How can a small helical protein grip a surface that is part oily, part polar and made almost entirely of loops? This site on a glutathione peroxidase from Ecdysozoa mixes exposed aromatic rings with lysines and open backbone groups. Covering the rings is generally favorable, but polar groups that lose their water need new partners.

The target sequence is: MVVCRVTQRFGALGAAFVALRLLSTTRVMACSANQGDPKTATSVYDFTVNDIKGQPVSMEKYRGHPLIIVNVASKCGYTAQHYKELNELYDEFGESKGLRILAFPCDQFAHQEPGTNEEIECSIRDRKVMFDLFEKVDVNGKTAHPLFEYLKNKQKGTLFDFIKWNFTKFIIDKEGQPAERHGPSTSPQEMKKNLEKFF

The starting design, an 87-residue minibinder, is: DAEERRRLKAELIRQIRQGIREVQKKERKLDKSGSKDKKKYKKIDEALEFYRNLLNAVQNYKEEDGNMDFEEQLKMVREAMKEEAKL

Structure prediction before any mutation:
């Protein structure tokens, strides 16, 4: 594992101190300092993501909450229905059942989310969306955010392992385990009975 | 350049259409056999949904809307065609 060091410059830095720090901190610090490791993670709570304003958010914030994690796009035929119905689920279950909805803009599917994070935030908030927004990420390929690699490993598609389109929804149980995966043709209201199993 | 982008877009559309034809061929074969394999039909539906969403988006795409990476879309189509071949 490549070492991501935070080192202090003393005149007293010895090889023994460096070796001990490398052994104890390298295994903790390398990938997990900012994002998490999909190969060793035991739940979604092991990951860090950036919110839509670029601020790091530990997924520990969501511990104990049933979650919907969804990749979104503004220029998609599914956009209007999905935002409307996700808002409806959040209004109904956000306070009463602790539901949290985490929306991740993604431009990988036919370039349907091209704007900056600021432009995307404005567009989404103009739709009266009240749930949580995150920084634009990739969900497939070498540049995929580790959280989405973890989700794909735990909830594979029927035919494809990769996320196949905008508005793929993952239901996460209250223990942080990815429990279900639903494609764009399953609307949030159609998903409601499935979601209720995890309250 | 512009000519290369036109070639890549045309190739992408050709590959998507070929993927649709191959999946439809498999669907017709299942229909004729009287198959009740719900899992295979669900896989067919997922493949067609993917191809049709992408075809529609590519055909409606305008260069003034930004720089779609046709090579990345083509990689995704080729991966999908590999998986559908297993049906």
């Amino acid at each position: 594992m490549v070492v991501c060091r935070v080192t202090q410059r003393f005149g007293a830095l010895g090889a023994a101190f460096v070796a001990l720090r490398l052994l104890s901190t390298t295994r903790v610090m390398a990938c997990s300092a900012n994002q998490g490791d999909p190969k060793t993670a035991t739940s979604v709570y092991d990951f860090t993501v950036n919110d839509i304003k670029g601020q790091p958010v530990s997924m520990e914030k969501y511990r104990g909450h049933p979650l919907i994690i969804v990749n979104v796009a503004s220029k998609c035929g599914y956009t209007a229905q999905h935002y409307k119905e996700l808002n409806e689920l959040y209004d109904e279950f956000g306070e009463s059942k602790g539901l949290r909805i985490l929306a991740f803009p993604c431009d990988q599917f036919a370039h349907q989310e091209p704007g900056t994070n600021e432009e995307i935030e404005c567009s989404i908030r103009d739709r009266k969306v009240m749930f949580d927004l995150f920084e634009k990420v990739d969900v497939n390929g070498k540049t995929a955010h580790p959280l989405f690699e973890y989700l794909k490993n735990k909830q594979k598609g029927t035919l494809f392992d990769f996320i196949k389109w905008n508005f793929t929804k993952f239901i996460i149980d209250k223990e942080g385990q990815p429990a279900e995966r639903h494609g764009p043709s399953t609307s949030p209201q159609e998903m409601k009975k499935n979601l209720e199993k995890f309250f | 350049d512009a000519e290369e982008r036109r070639r890549l877009k045309a190739e992408l559309i050709r590959q998507i259409r070929q993927g649709i034809r191959e999946v439809q061929k498999k669907e017709r074969k299942l229909d004729k056999s009287g198959s009740k394999d719900k899992k295979k039909y669900k896989k067919i539906d997922e493949a067609l949904e993917f191809y049709r969403n992408l075809l529609n988006a590519v055909q409606n795409y305008k260069e003034e809307d930004g720089n779609m990476d046709f090579e990345e879309q083509l990689k995704m189509v080729r991966e999908a065609m590999k998986e559908e071949a297993k049906l």

All structures and outcomes here are model predictions, so experiments might tell a different story. Substitutions are always in the binder, and target residues are identified as such.

## Round 1

What does Lys43Gly + Ala47Asn do in helix 2? The pair comes out ahead of the start in the prediction and becomes the working design. Gly43 gives up the lysine's contacts with target Thr158 and Leu159, and binder Glu46 loses its hydrogen bonds to their backbone. However, Asn47 lies against target Phe160, which alanine only grazed, and hydrogen-bonds to target Lys164. Binder Glu83 gains a salt bridge to that lysine, so better pairing of its charge may outweigh the losses.

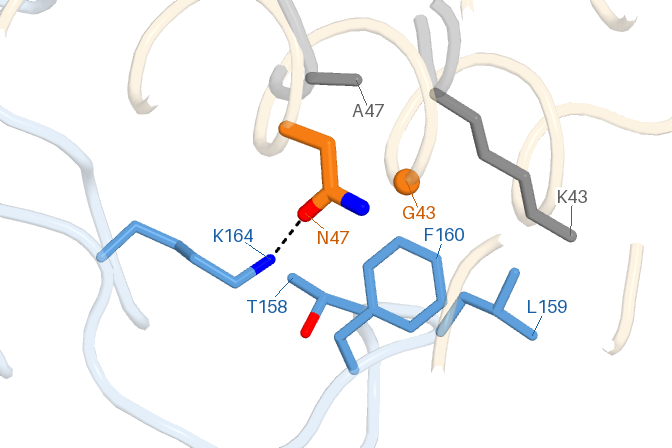
Ala47Asn and Lys43Gly near target Thr158, Leu159, Phe160 and Lys164, with old side chains gray, new ones orange and target residues blue. Throughout, dashed lines are the polar contacts of just the one model drawn; the text goes by what most predictions agree on, which may be fewer bonds.

## Round 2

How does Arg5Gln + Asn67Glu + Glu72Leu + Met76Phe fare? The prediction puts it ahead, and all four are carried forward. In helix 3, Phe76 keeps methionine's contact with target Phe109 and also reaches target Gln108, Asn140 and Phe162. Leu72 newly meets the same glutamine. Positions 5 and 67 make little or no contact, so fuller packing by helix 3 is the likeliest explanation.

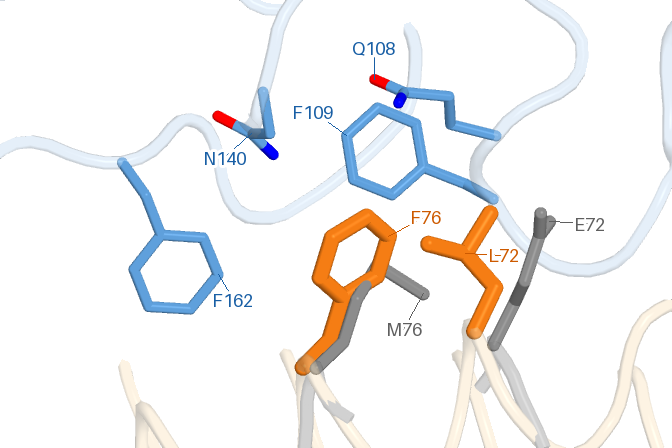
Met76Phe and Glu72Leu with target Gln108, Phe109, Asn140 and Phe162.

## Round 3

What happens with Phe50Trp + Leu54Tyr in helix 2? It comes out far behind the working design in the prediction and is dropped. Both positions still touch target Trp165, while Trp50 adds a hydrogen bond to the backbone of target Lys164 and Tyr54 reaches target Ala110. Binder Lys42 and Glu46 lose contacts with target Thr158, suggesting that the extra bulk shifts the helix.

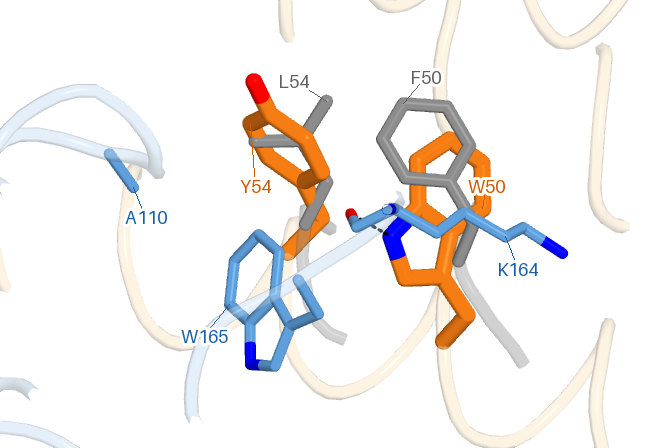
Phe50Trp + Leu54Tyr beside target Ala110, Lys164 and Trp165.

## Round 4

Where does Leu54Phe + Leu87Ile land? Far behind in the prediction, so neither is kept. Ile87 preserves the binder tail's contact with target Leu159. Phe54 stays on target Trp165 and adds target Ala110, but binder Leu72 and Phe76 both leave target Gln108. A ring at 54 may disturb the seating of the neighboring helix.

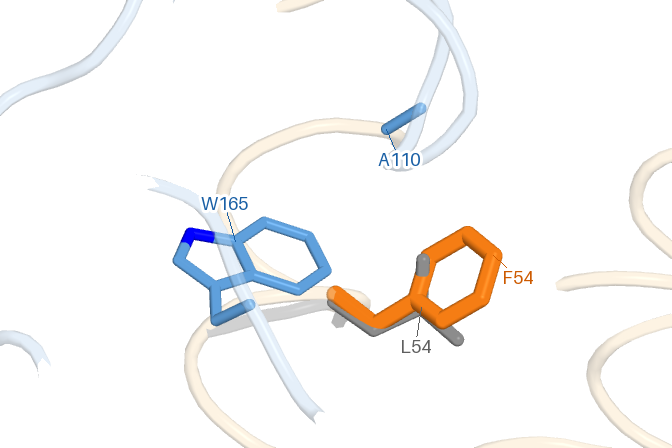
Leu54Phe with target Ala110 and Trp165.

## Round 5

What comes of Asn47Gly + Glu49Leu + Gln73Glu? This set falls far behind in the prediction and is discarded. Gly47 cannot keep the hydrogen bond to target Lys164, and Leu49 still touches target Pro184 but loses the bond to target Ser185. Gln73 had bonded to the backbone of target Gln108 and Ala110, which Glu73, lacking an amide donor, merely brushes. The combined loss of hydrogen bonds is a plausible cause.

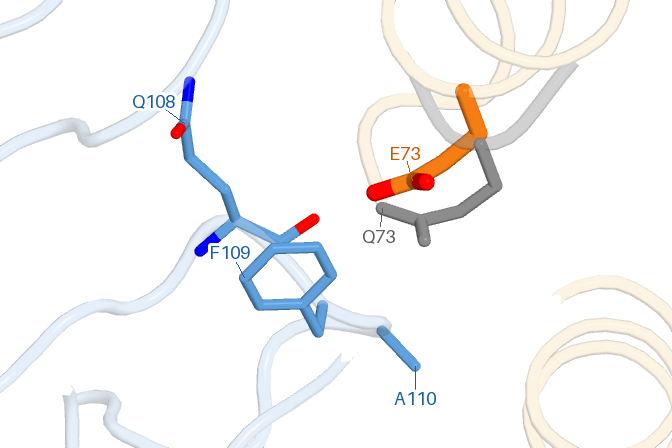
Gln73Glu near target Gln108, Phe109 and Ala110.

## Round 6

How does the design respond to Asn47Asp + Asn53Asp + Glu67Lys? In the prediction it ends up far behind, and the working design stands. Asp47 forms a salt bridge with target Lys164, Asp53 keeps asparagine's contacts with target Tyr78 and Trp165, and position 67 remains peripheral. These local contacts do not explain the drop, though binder Lys42 and Glu46 again lose contacts with target Thr158.

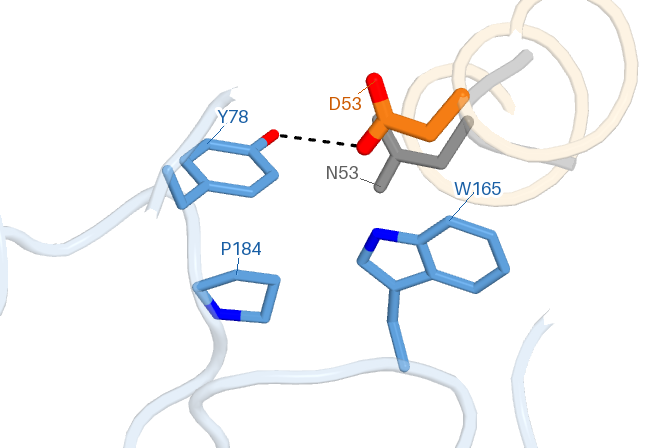
Asn53Asp with target Tyr78, Trp165 and Pro184.

## Round 7

What is the effect of Glu67Tyr + Met68Ile + Phe76Leu + Glu79Lys? The variant comes out behind in the prediction and is set aside. Leu76 lacks the ring's reach to target Gln108 and Asn140, and Ile68 loses target His111, which Tyr67 only skims. Lys79 gains a salt bridge with target Asp161, apparently too little to offset the thinner packing.

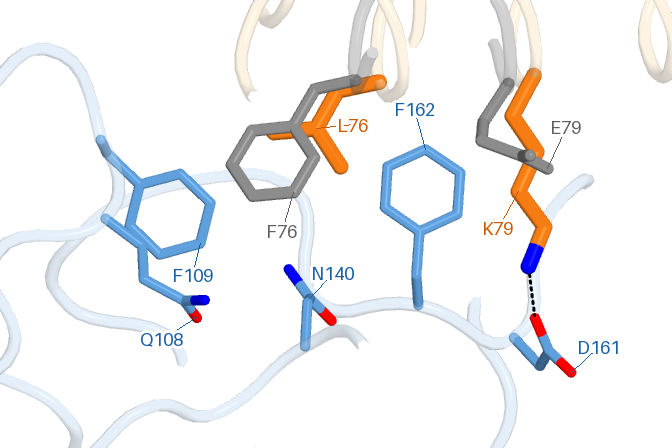
Phe76Leu and Glu79Lys among target Gln108, Phe109, Asn140, Asp161 and Phe162.

## Round 8

How does Glu49Leu + Leu54Trp + Glu83Met + Leu87Phe compare? The prediction leaves it far behind, and it is not adopted. Positions 54, 83 and 87 keep their respective target partners, Trp165, Phe160 and Leu159. Leu49 loses the hydrogen bond to target Ser185, while binder Leu72 and Phe76 slip off target Gln108 and Phe109, respectively. Lost polar bonding and crowding at 54 could both contribute.

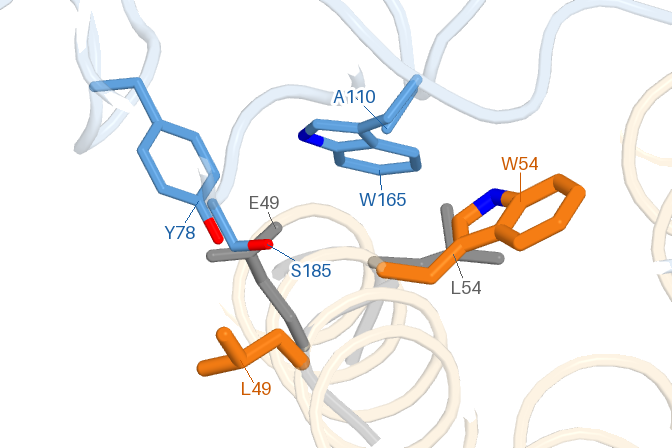
Leu54Trp and Glu49Leu near target Tyr78, Ala110, Trp165 and Ser185, with the old binder laid onto the new pose.

## Round 9

What follows from Tyr61His + Glu79Ile + Lys86Leu? It comes out ahead in the prediction, and all three join the working design. Ile79 keeps glutamate's contact with target Phe162 and adds target Phe160. Leu86 meets that ring too, where lysine had no steady partner, and binder Glu83 gains a hydrogen bond to the backbone of target Leu159. With His61 still marginal, the benefit probably lies in nonpolar cover for the target's phenylalanines.

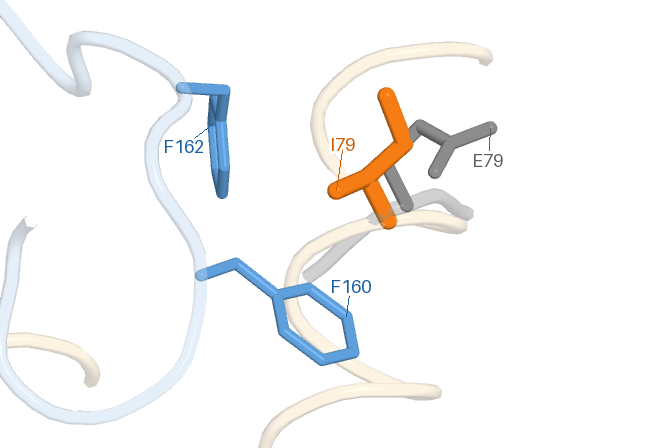
Glu79Ile beside target Phe160 and Phe162.

## Round 10

Does Lys42Thr + Gly66Leu make a difference? Yes, it falls behind the new working design in the prediction and is dropped. Neither position has much target contact before or after. Neighboring binder Asp65, however, loses its salt bridge to target Lys75 and its backbone hydrogen bond to target His111. Glycine may permit a loop shape that leucine resists.

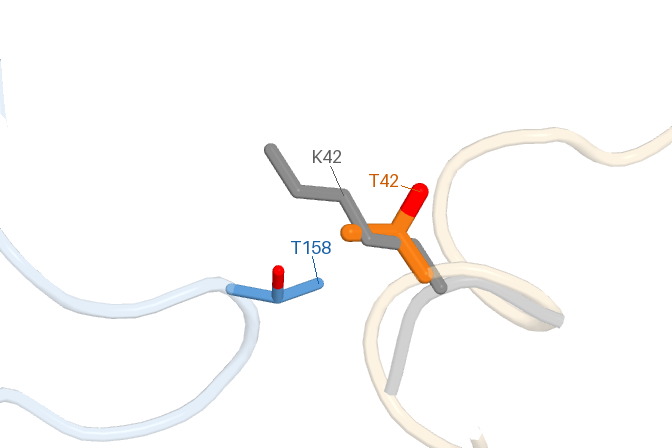
Lys42Thr next to target Thr158.

## Round 11

How does Leu54Ala + Glu83Ile turn out? The prediction places it behind, so neither stays. Ala54 still touches target Trp165, though with a smaller side chain. Ile83 rests on target Phe160 but cannot reproduce glutamate's salt bridge to target Lys164 or its hydrogen bonds to the backbone of target Leu159 and Phe160. Position 83 seems to need polarity despite its oily surroundings, although Ala54 may share the cost.

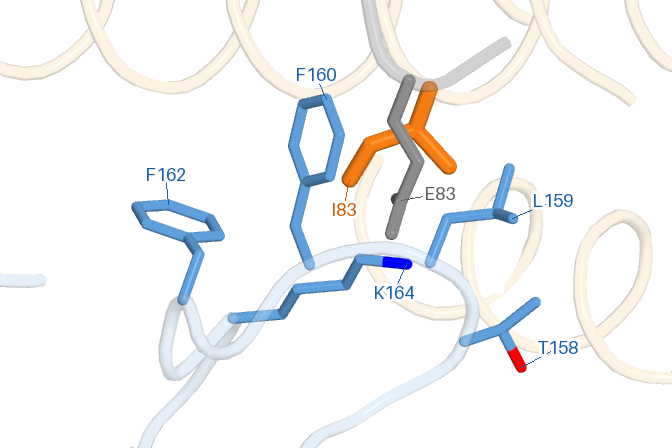
Glu83Ile with target Thr158, Leu159, Phe160, Phe162 and Lys164.

## Round 12

What does Gln73Tyr + Glu83Leu do in helix 3? It comes out far behind in the prediction and is discarded. Tyr73 bonds to the target backbone at Ala110 and His111 instead of Gln108 and Ala110, and binder Met68 and Leu72 lose contacts nearby. Leu83 retains only the packing against target Phe160. Extra bulk at 73 may compound the missing polar bonds at 83.

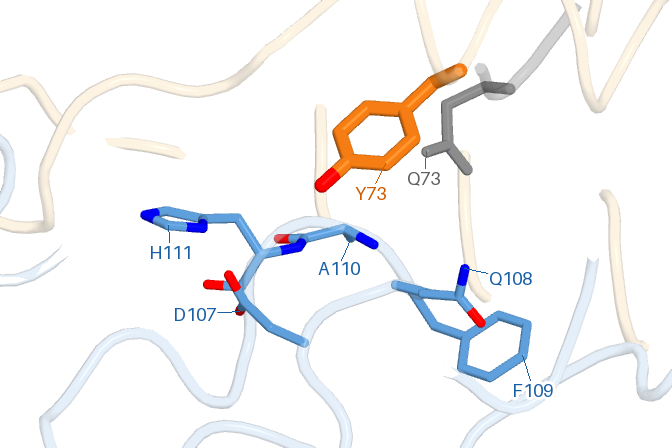
Gln73Tyr along target Asp107 through His111.

## Round 13

Where does Asp65Glu + Met68Ile + Phe76Tyr leave the design? About level in the prediction, so the working design is unchanged. Tyr76 keeps phenylalanine's contacts, hydrogen-bonds to target Gln108 and touches target Phe162, which Phe76 by now no longer steadily does. Meanwhile, Glu65 loses target Lys75 and Ile68 loses target His111. The gains and losses may cancel.

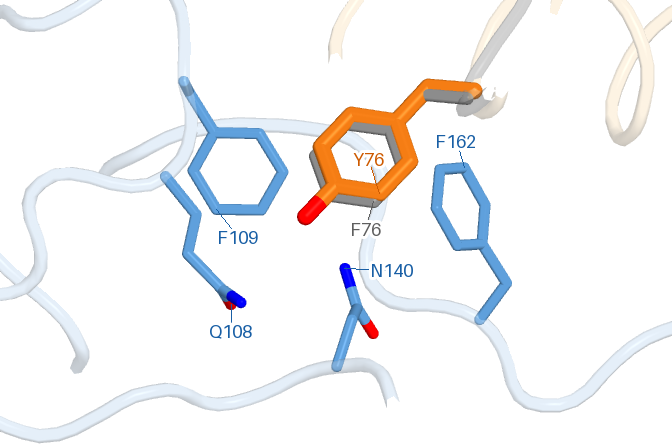
Phe76Tyr with target Gln108, Phe109, Asn140 and Phe162.

## Round 14

What results from Glu46Leu + Leu72Ala + Glu83Ser + Leu86Ala? The set trails far behind in the prediction and is not kept. Replacing the glutamates removes their salt bridges to target Lys164 and their hydrogen bonds along target Thr158 to Phe160. Ala72 and Ala86 no longer reach target Gln108 and Phe160, respectively. Polar and nonpolar contacts vanish together, so their shares cannot be separated.

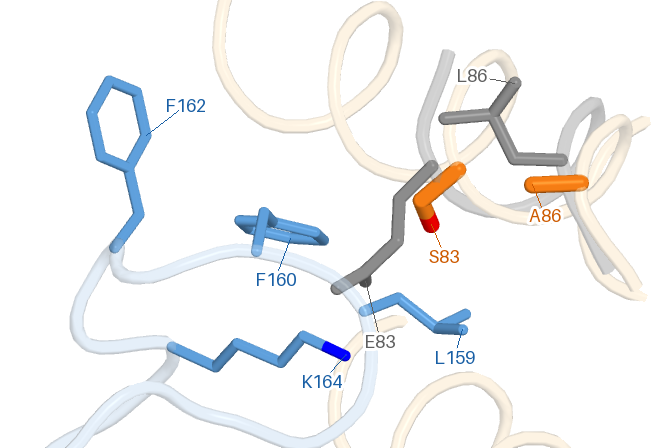
Glu83Ser and Leu86Ala near target Leu159, Phe160, Phe162 and Lys164.

## Round 15

How does Ala57Arg + Gln73Phe perform? It comes out far behind in the prediction and is dropped. Ala57 had nestled against target Trp165, and Gln73 had bonded to the backbone of target Gln108 and Ala110. The variant cannot be placed reliably, so its contacts are unknown. Crowding by arginine and phenylalanine's lack of a polar side chain are only possible explanations.

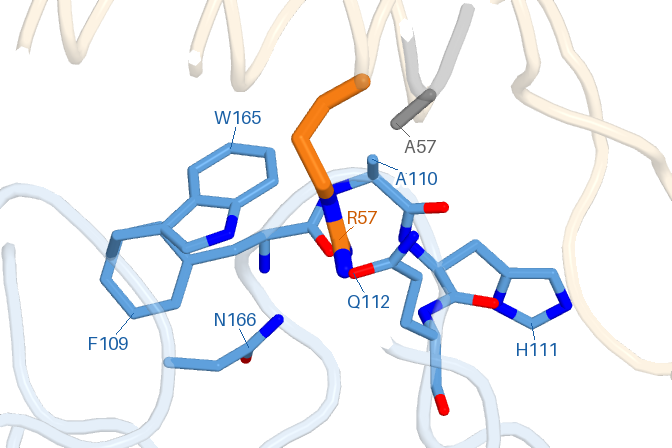
Ala57Arg near target Phe109 through Gln112, Trp165 and Asn166, with the variant laid onto the earlier design's pose.

## The resulting design

Which design is best overall? The one from round 9, which also carries the substitutions of rounds 1 and 2. It comes out far ahead of the start in the prediction, with a confidently modelled interface.

Its sequence is: DAEEQRRLKAELIRQIRQGIREVQKKERKLDKSGSKDKKKYKGIDENLEFYRNLLNAVQNHKEEDGEMDFELQLKFVRIAMKEEALL

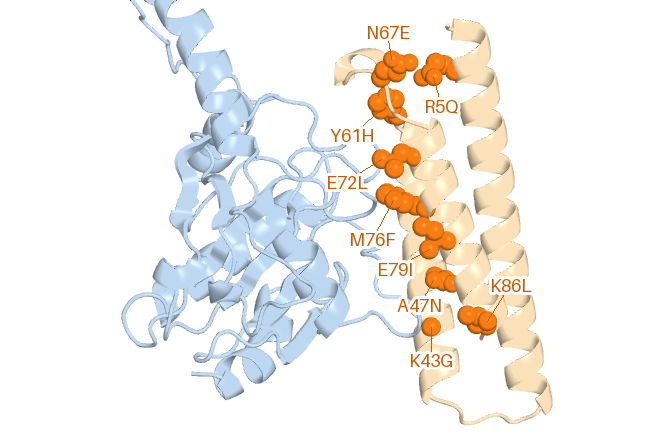
The whole final complex, with the target pale blue, the binder pale orange and side chains that differ from the start as orange spheres.

What does this target want from a binder? The predictions favor nonpolar cover from helix 3: Leu72 and an aromatic ring at 76 around target Gln108 and Phe109, and aliphatic Ile79 and Leu86 around target Phe160. On helix 2, they favor Phe50, Asn53, a medium-sized Leu54 and a small Ala57 around target Trp165.

They also favor polar partners among those contacts. Binder Glu46, Asn47 and Glu83 surround target Lys164, with the glutamates also bonding to the nearby target backbone. The amide of binder Gln73 holds the backbone of target Gln108 and Ala110, while binder Glu49 bonds to target Ser185 and binder Asp65 pairs with target Lys75.

Because substitutions always come in groups here, lessons about single positions remain inferences. With that caution, the predictions favor avoiding aromatic bulk at 54, nonpolar replacements for the glutamates at 46, 49 and 83, aspartates at 47 and 53 together, and the loss of Gln73 or the flexible Gly66.